# Fitting a minibinder to the helices of FliJ

How do you cover a surface that is both oily and charged? This site on the flagellar FliJ protein of Granulicella sibirica mixes hydrophobic side chains with arginines and lysines, and a partner has to bury the former without stranding the latter away from water or an opposite charge.

Target sequence: MKARRIGSLKRIANLYDAVEQMRSISLKQASEALSQAENALSVQRAIAAAARDAGREAIAAGDRAEWMLITTQATVATSRMNKVEGLRVARTTSRDAALTEFLESRVKTEQIEQLVDAMRQQAEAAEMRRTQAEADDRYLARMRWRMVRDVR

Starting minibinder, 94 residues: DEDDEEEDKLILMIMDEMAELLKELIKEYKKAKKSGNEEAARMLEEQLIELIKEIEEEFIEVDEEVDFDEKHNKIYKELKKEAEELMDEFRKSR

Predicted structure:
């Protein structure tokens, strides 16, 4: 096994680790953006609910001027709520995509670690074969040296 | 022999991983350029240039030692063409 291939595989591993780190950061950013949209939606839903409650009270009290104002406020709140819901959906899609890409990069990193281990094992097996051949040569040399001495 | 066949499989796996990594880095480079992250784009450009050189060197050695099937040859030729187009873009921007 050529040393250059081991070096190339280690470089591949470092680059995949860098990709995984970039995708981890992207996932964190997408998750924070989604959380912000979820918080904004919760606030907007509360505003819309309060406007509906106030409108019901104004109708019950017969206060036409207050009812007209609150109806306008409720319409605006509903429109904002729908826009924020659209934003939340878009950010959920982005977070899910970022999560998928991060998980795929984690699987790839593990696969590359297995390839590095396989390459190392192949190099060790080749070294063991060479070392055994050298040991066999030394054994044969010792047998010849013993035979010469014993003839004496 | 069995050790030679196992080594050939590892060599082909390394070449496949280099091709896949090239695709992933190009994807990240394009994302960085689209988002205006010039620092990330420059760093990825340096990594892409080095990886393309390694692919060209490994492709030559593997082609001499291992018979590529038609599928692998097609995949590598398409990726090499895309990499050369990207290298031309890098040279023009420097």
């Amino acid at each position: 096994m050529k040393a250059r291939r081991i070096g190339s595989l280690k470089r591949i591993a470092n680059l995949y680790d860098a990709v995984e780190q970039m995708r981890s950061i992207s996932l964190k950013q997408a998750s924070e953006a989604l959380s912000q949209a979820e918080n904004a939606l919760s606030v907007q839903r509360a505003i819309a609910a309060a406007a509906r409650d106030a409108g019901r009270e104004a109708i019950a009290a017969g206060d036409r001027a207050e009812w007209m104002l609150i109806t306008t406020q409720a319409t605006v709140a509903t429109s904002r709520m729908n826009k924020v819901e659209g934003l939340r959906v878009a950010r959920t899609t982005s977070r899910d995509a970022a999560l998928t890409e991060f998980l795929e990069s984690r699987v790839k990193t593990e696969q590359i670690e297995q390839l590095v281990d396989a390459m190392r094992q192949q190099a060790e097996a080749a070294e063991m074969r060479r070392t055994q051949a050298e040991a066999d040569d030394r054994y044969l040399a010792r047998m010849r040296w013993r035979m010469v001495r014993d003839v004496r | 022999d069995e050790d030679d066949e196992e080594e050939d499989k590892l060599i082909l796996m390394i070449m496949d991983e280099m091709a896949e990594l090239l695709k992933e880095l190009i994807k990240e480079y394009k994302k960085a350029k689209k988002s205006g992250n010039e620092e990330a784009a420059r760093m990825l450009e340096e990594q892409l240039i080095e990886l393309i050189k390694e692919i060209e060197e490994e492709f030559i050695e593997v082609d001499e030692e291992v018979d590529f099937d038609e599928k692998h040859n097609k995949i590598y030729k398409e990726l090499k063409k895309e990499a050369e187009e990207l290298m031309d873009e890098f040279r023009k921007s420097r």

Every structure and outcome here is a computed prediction, not a laboratory measurement. Each step makes replacements in the parent sequence, meaning the best binder so far.

## 1. Leu25 to Phe and Glu57 to Gly

Does the binder bind the target better with Leu25 to Phe and Glu57 to Gly?

Prediction: No, far worse. In the parent, Leu25 on the first helix grazes target Leu15 and Val19, while Glu57 on the second forms a salt bridge with target Arg4. The variant cannot be placed reliably. A bulky ring or a helix-loosening glycine could be responsible.

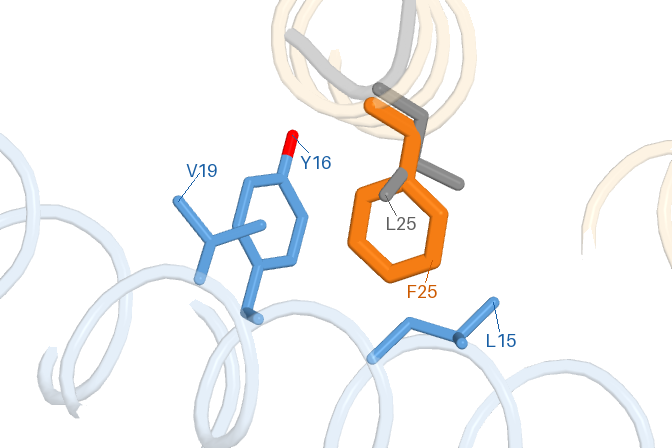
Leu25 to Phe, overlaid on the earlier pose, with the old side chain gray, the new one orange, and target Leu15, Tyr16 and Val19 blue. The close-ups each come from a single predicted structure, whose polar contacts are dashed; the discussion ignores those that don't recur across predictions.

## 2. Leu21 to Arg

Does Leu21 to Arg improve binding?

Prediction: No, it is roughly neutral, and the parent stays. Leu21, on the first helix, lies against target Ile12, Leu15 and Tyr16. In a shifted pose, arginine meets target Ile12, Tyr16 and Ile112, so its long carbon stem may stand in for leucine.

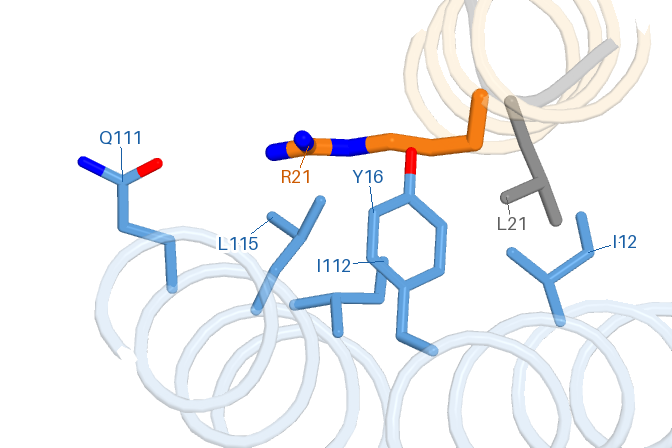
Leu21 to Arg near target Ile12, Tyr16 and Ile112, with the old binder overlaid on the new pose.

## 3. Met18 to Ala

How does Met18 to Ala change binding?

Prediction: It erodes binding. Met18 reaches from the first helix to target Ile12, and with alanine no dependable complex emerges. A lone methyl group is probably too short to cover that hydrophobic spot.

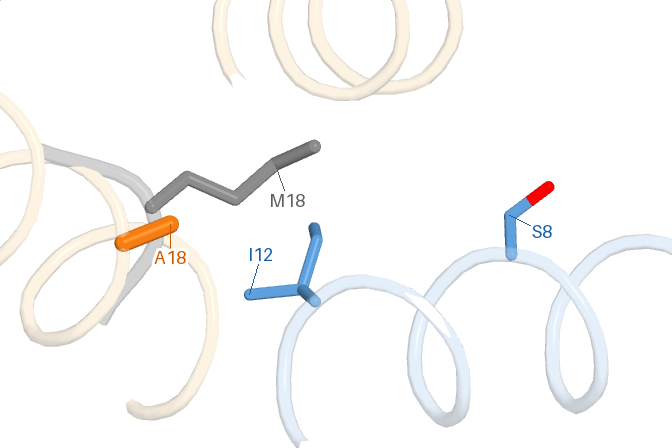
Met18 to Ala beside target Ser8 and Ile12.

## 4. Leu21 to Tyr

Does Leu21 to Tyr give a better, worse or equivalent binder?

Prediction: A far worse binder. Leucine's fit against target Ile12, Leu15 and Tyr16 gives way to an uncertain placement. Since flexible arginine is tolerated here, the trouble may be tyrosine's broad, rigid ring.

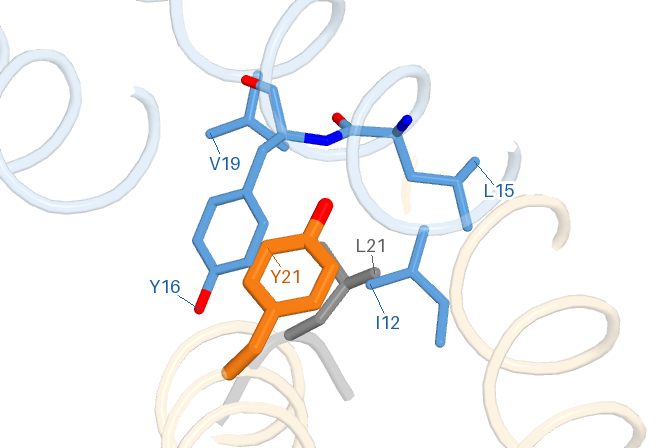
Leu21 to Tyr among target Ile12, Leu15, Tyr16 and Val19.

## 5. Glu7 to Ser and Glu24 to Trp

Is combining Glu7 to Ser with Glu24 to Trp deleterious to binding?

Prediction: Yes, deleterious. Both sit on the first helix. Glu7 only brushes target Met1 and Gln122, whereas serine hydrogen-bonds to target Arg5. Tryptophan trades Glu24's salt bridge with target Arg23 for packing against that residue and Val19, and the pose shifts. The lost charge pair may outweigh the gains, but neither replacement is tested alone.

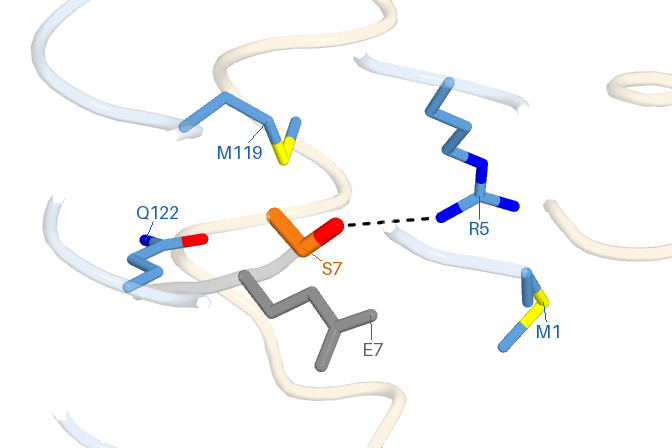
Glu7 to Ser with target Met1, Arg5 and Gln122.

## 6. Met13 to Arg and Leu21 to Asn

A quick question: do Met13 to Arg and Leu21 to Asn make the binder bind better?

Prediction: No, it binds worse. On the first helix, Met13 covers target Leu115, and Leu21 the patch around target Tyr16. The variant has no trustworthy pose, plausibly because polar groups now face oily surfaces.

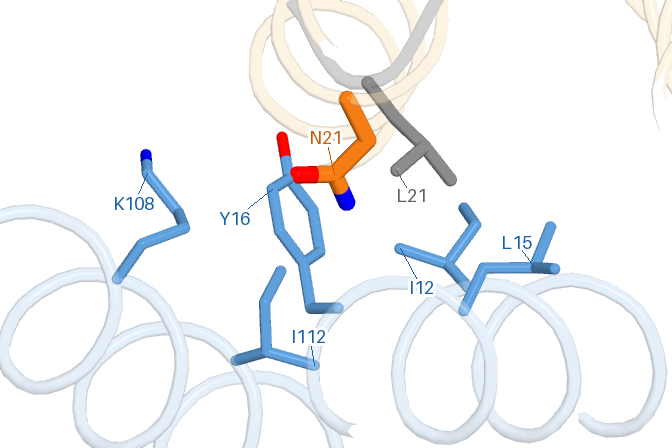
Leu21 to Asn, overlaid on the earlier pose, near target Ile12, Leu15 and Tyr16.

## 7. Glu54 to Pro

Does the binder hold the target better with Glu54 to Pro?

Prediction: No, worse. Glu54 pairs with target Arg11, and the variant's position is unclear. Proline removes the charge and lacks the backbone hydrogen a helix needs, so it may distort the second helix.

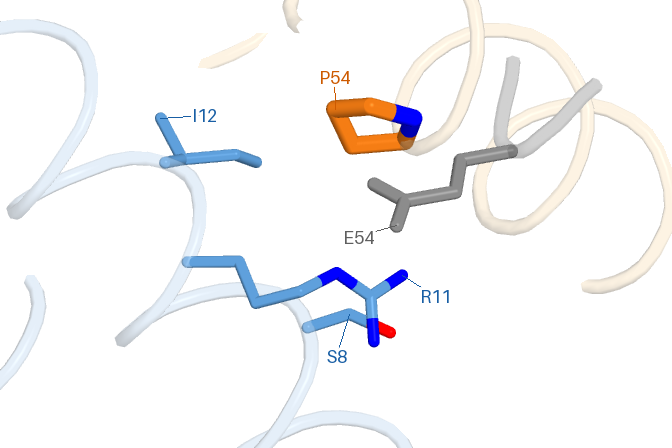
Glu54 to Pro near target Ser8, Arg11 and Ile12.

## 8. Leu21 to Tyr and Leu44 to Tyr

Do Leu21 to Tyr and Leu44 to Tyr improve binding?

Prediction: No, they make it far worse. Leu44, on the second helix, touches target Met22 in the parent; the variant finds no convincing arrangement. Tyr21 alone is already very damaging, so this says little about Tyr44.

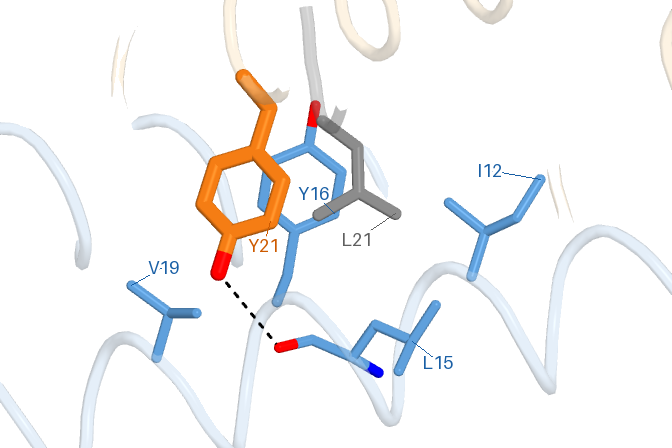
Leu21 to Tyr facing target Ile12, Leu15, Tyr16 and Val19.

## 9. Gln47 to Leu

What does Gln47 to Leu do to binding?

Prediction: It boosts binding greatly, and this becomes the parent sequence. Gln47, on the second helix, rests on target Leu15. Leucine instead meets target Ala18 as the pose shifts, and binder Leu51 takes over Leu15. Binder Glu6 gains a salt bridge to target Lys2, while binder Asp3 loses one to target Arg129. Hydrocarbon probably suits this nonpolar stretch better than a polar amide does.

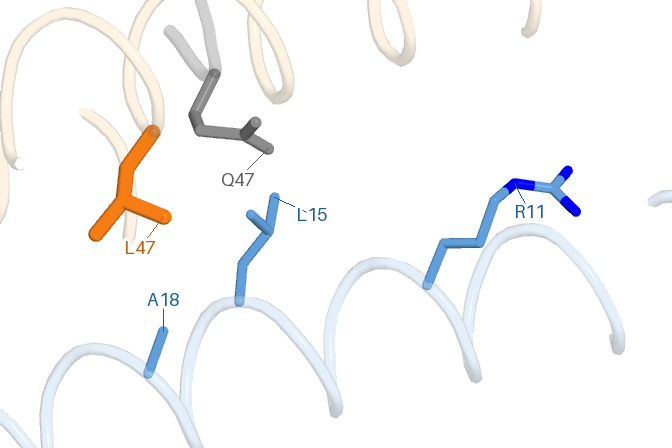
Gln47 to Leu with target Arg11, Leu15 and Ala18.

## 10. Leu21 to Val

How would you rate Leu21 to Val: better, worse or equivalent?

Prediction: A far worse binder. Leu21 now lies against target Leu15 and Tyr16, and with valine the docking becomes unreliable. Valine is shorter and branches next to the backbone, which may cost both reach and helix stability.

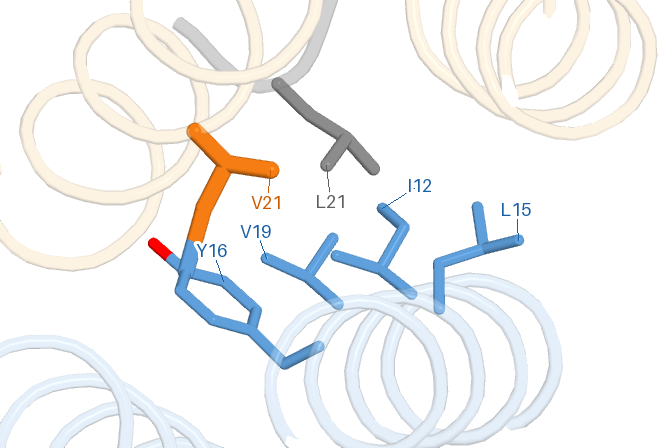
Leu21 to Val beside target Ile12, Leu15, Tyr16 and Val19.

## 11. Glu57 to Thr

Is Glu57 to Thr deleterious to binding?

Prediction: No, it is neutral, and the parent stays. The backbone of Glu57 hydrogen-bonds to target Arg4, whereas threonine makes no lasting contact. That bond appears dispensable.

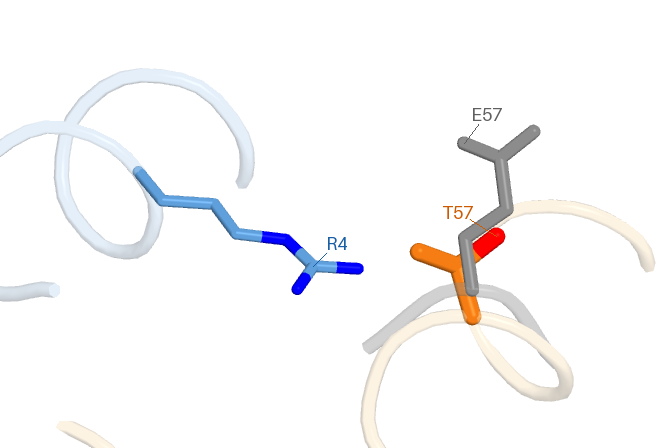
Glu57 to Thr near target Arg4.

## 12. Glu54 to His

Briefly, does Glu54 to His make the binder bind better?

Prediction: No, binding stays about the same, so Glu54 remains. Histidine gives up the salt bridge to target Arg11 but hydrogen-bonds to target Ser8 and nestles against Ser8, Arg11 and Ile12. The exchange seems even, which suggests that proline's problem in step 7 is more than lost charge.

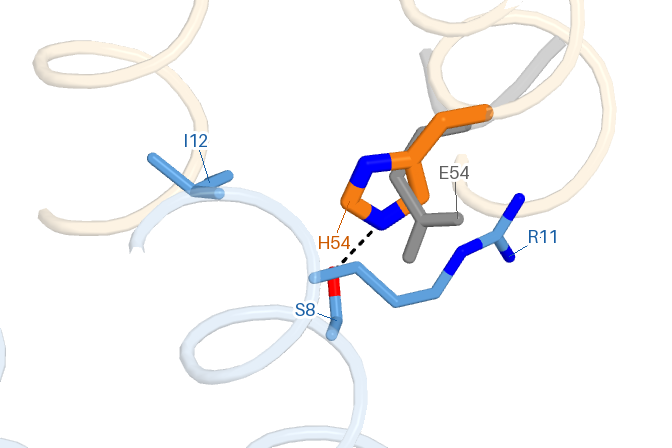
Glu54 to His with target Ser8, Arg11 and Ile12.

## 13. Leu44 to Phe

Is the target bound better with Leu44 to Phe?

Prediction: No, about the same, and leucine is kept. Either side chain leans on target Met22, so the larger hydrophobic group apparently fits without adding much.

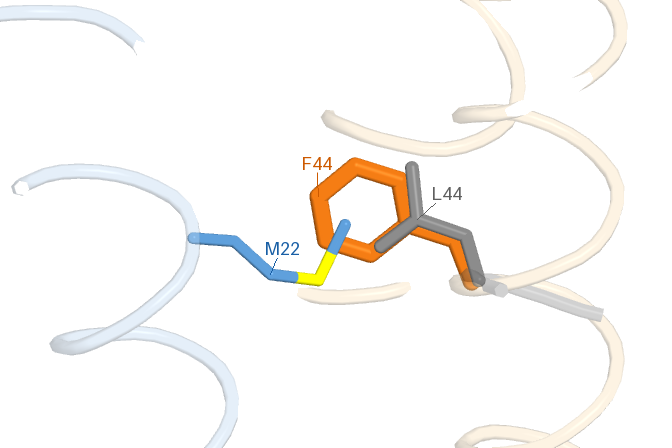
Leu44 to Phe beside target Met22.

## 14. Glu20 to Asn and Glu57 to Ala

Do Glu20 to Asn and Glu57 to Ala improve binding?

Prediction: No, the pair is roughly neutral and is not kept. On the first helix, position 20 swaps a salt bridge with target Lys108 for a hydrogen bond to target Tyr16. Ala57, like Thr57, lets go of target Arg4, again suggesting a minor contact.

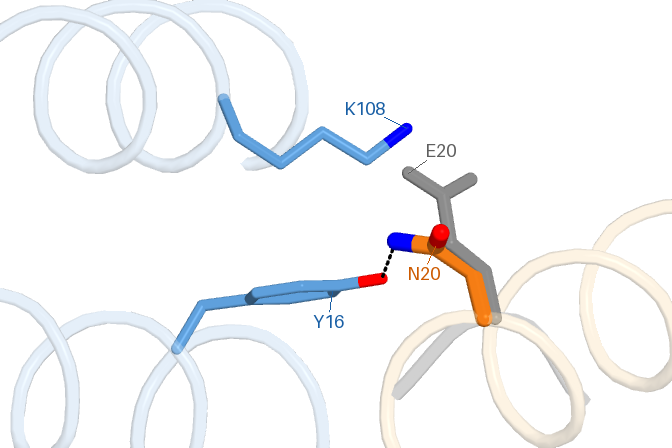
Glu20 to Asn with target Tyr16 and Lys108.

## 15. Leu25 to Met

How does Leu25 to Met affect binding?

Prediction: It erodes binding severely. Leucine only skims target Val19, while methionine settles against it. The binder shifts, losing contacts at target Lys2 and Arg5 and gaining others at target Gln122, Ala126 and Arg129. These contacts do not explain so large a drop.

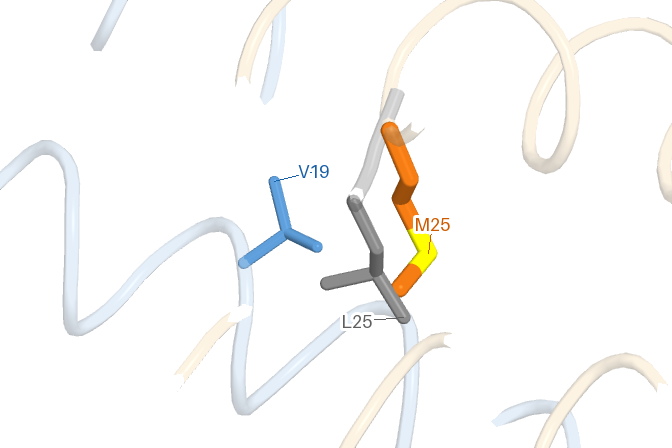
Leu25 to Met next to target Val19.

## 16. Asp3 to Glu

With Asp3 to Glu, is the binder better, worse or equivalent?

Prediction: Equivalent, so Asp3 stays. At the start of the first helix, aspartate has no steady partner in this parent, while the longer glutamate reaches target Arg130. This salt bridge may be too exposed to water to matter.

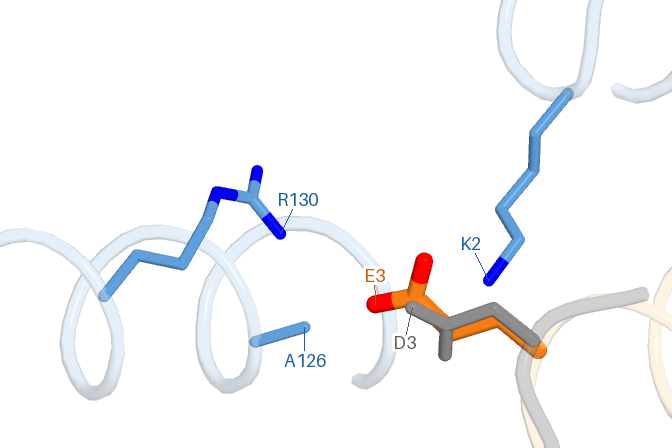
Asp3 to Glu with target Lys2, Ala126 and Arg130.

## 17. Ile14 to Leu and Glu17 to Arg

Is combining Ile14 to Leu with Glu17 to Arg deleterious to binding?

Prediction: No, it is advantageous, and both are kept. As the pose shifts, position 14 on the first helix moves from target Arg5 and Leu9 to the hydrophobic Ile12, Leu115 and Met119. Arg17 gives up glutamate's salt bridge with target Lys108 and hydrogen-bonds to target Gln111, retaining the contact with Ile112 and its own backbone's bond to Tyr16. Better burial, the new hydrogen bond or both may help; their effects cannot be separated.

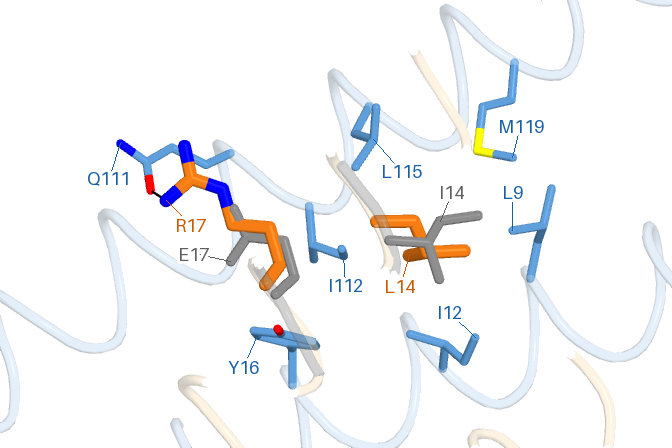
Ile14 to Leu and Glu17 to Arg near target Ile12, Gln111, Leu115 and Met119, with the old binder overlaid on the new pose.

## What this target wants

The best design carries Gln47 to Leu, Ile14 to Leu and Glu17 to Arg. Its interface is confidently modelled, and it is predicted to bind far better than the start.

Final sequence: DEDDEEEDKLILMLMDRMAELLKELIKEYKKAKKSGNEEAARMLEELLIELIKEIEEEFIEVDEEVDFDEKHNKIYKELKKEAEELMDEFRKSR

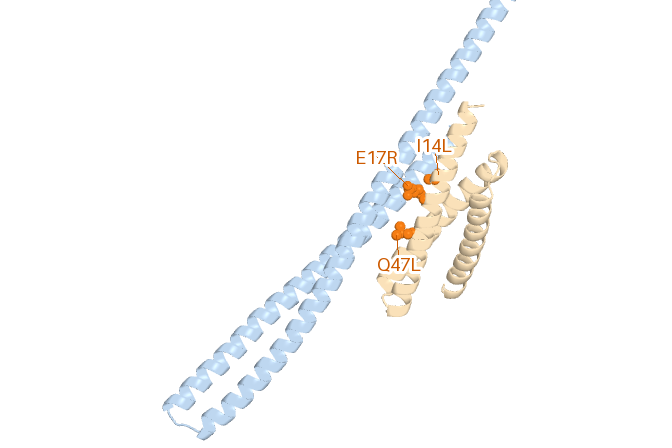
The final complex, with the target pale blue, the binder pale orange and side chains that differ from the start as orange spheres.

The predictions favor a hydrophobic center. Binder Leu10, Met13, Leu14, Met18, Leu21 and Leu25 cover target Ile12, Tyr16, Val19, Leu115 and Met119, while binder Leu44 and Leu51 meet target Met22 and Leu15. Leucine at 47 gives the clearest single gain, though it has no steady target contact in the final complex and may act indirectly. Arg17 is favored in company with Leu14.

Around that center, binder Glu24 and Glu28 pair with target Arg23, and binder Glu54, Glu58, Glu61 and Glu65 face the basic stretch from target Lys2 to Arg11. Individual contacts here can be flexible, as binder His54 and Thr57 show.

The predictions disfavor shortening Met18 to alanine, putting tyrosine or valine at 21, methionine at 25, or proline at 54. They favor keeping methionine at 18 and leucine at 21 and 25, where shape appears to matter as well as oiliness.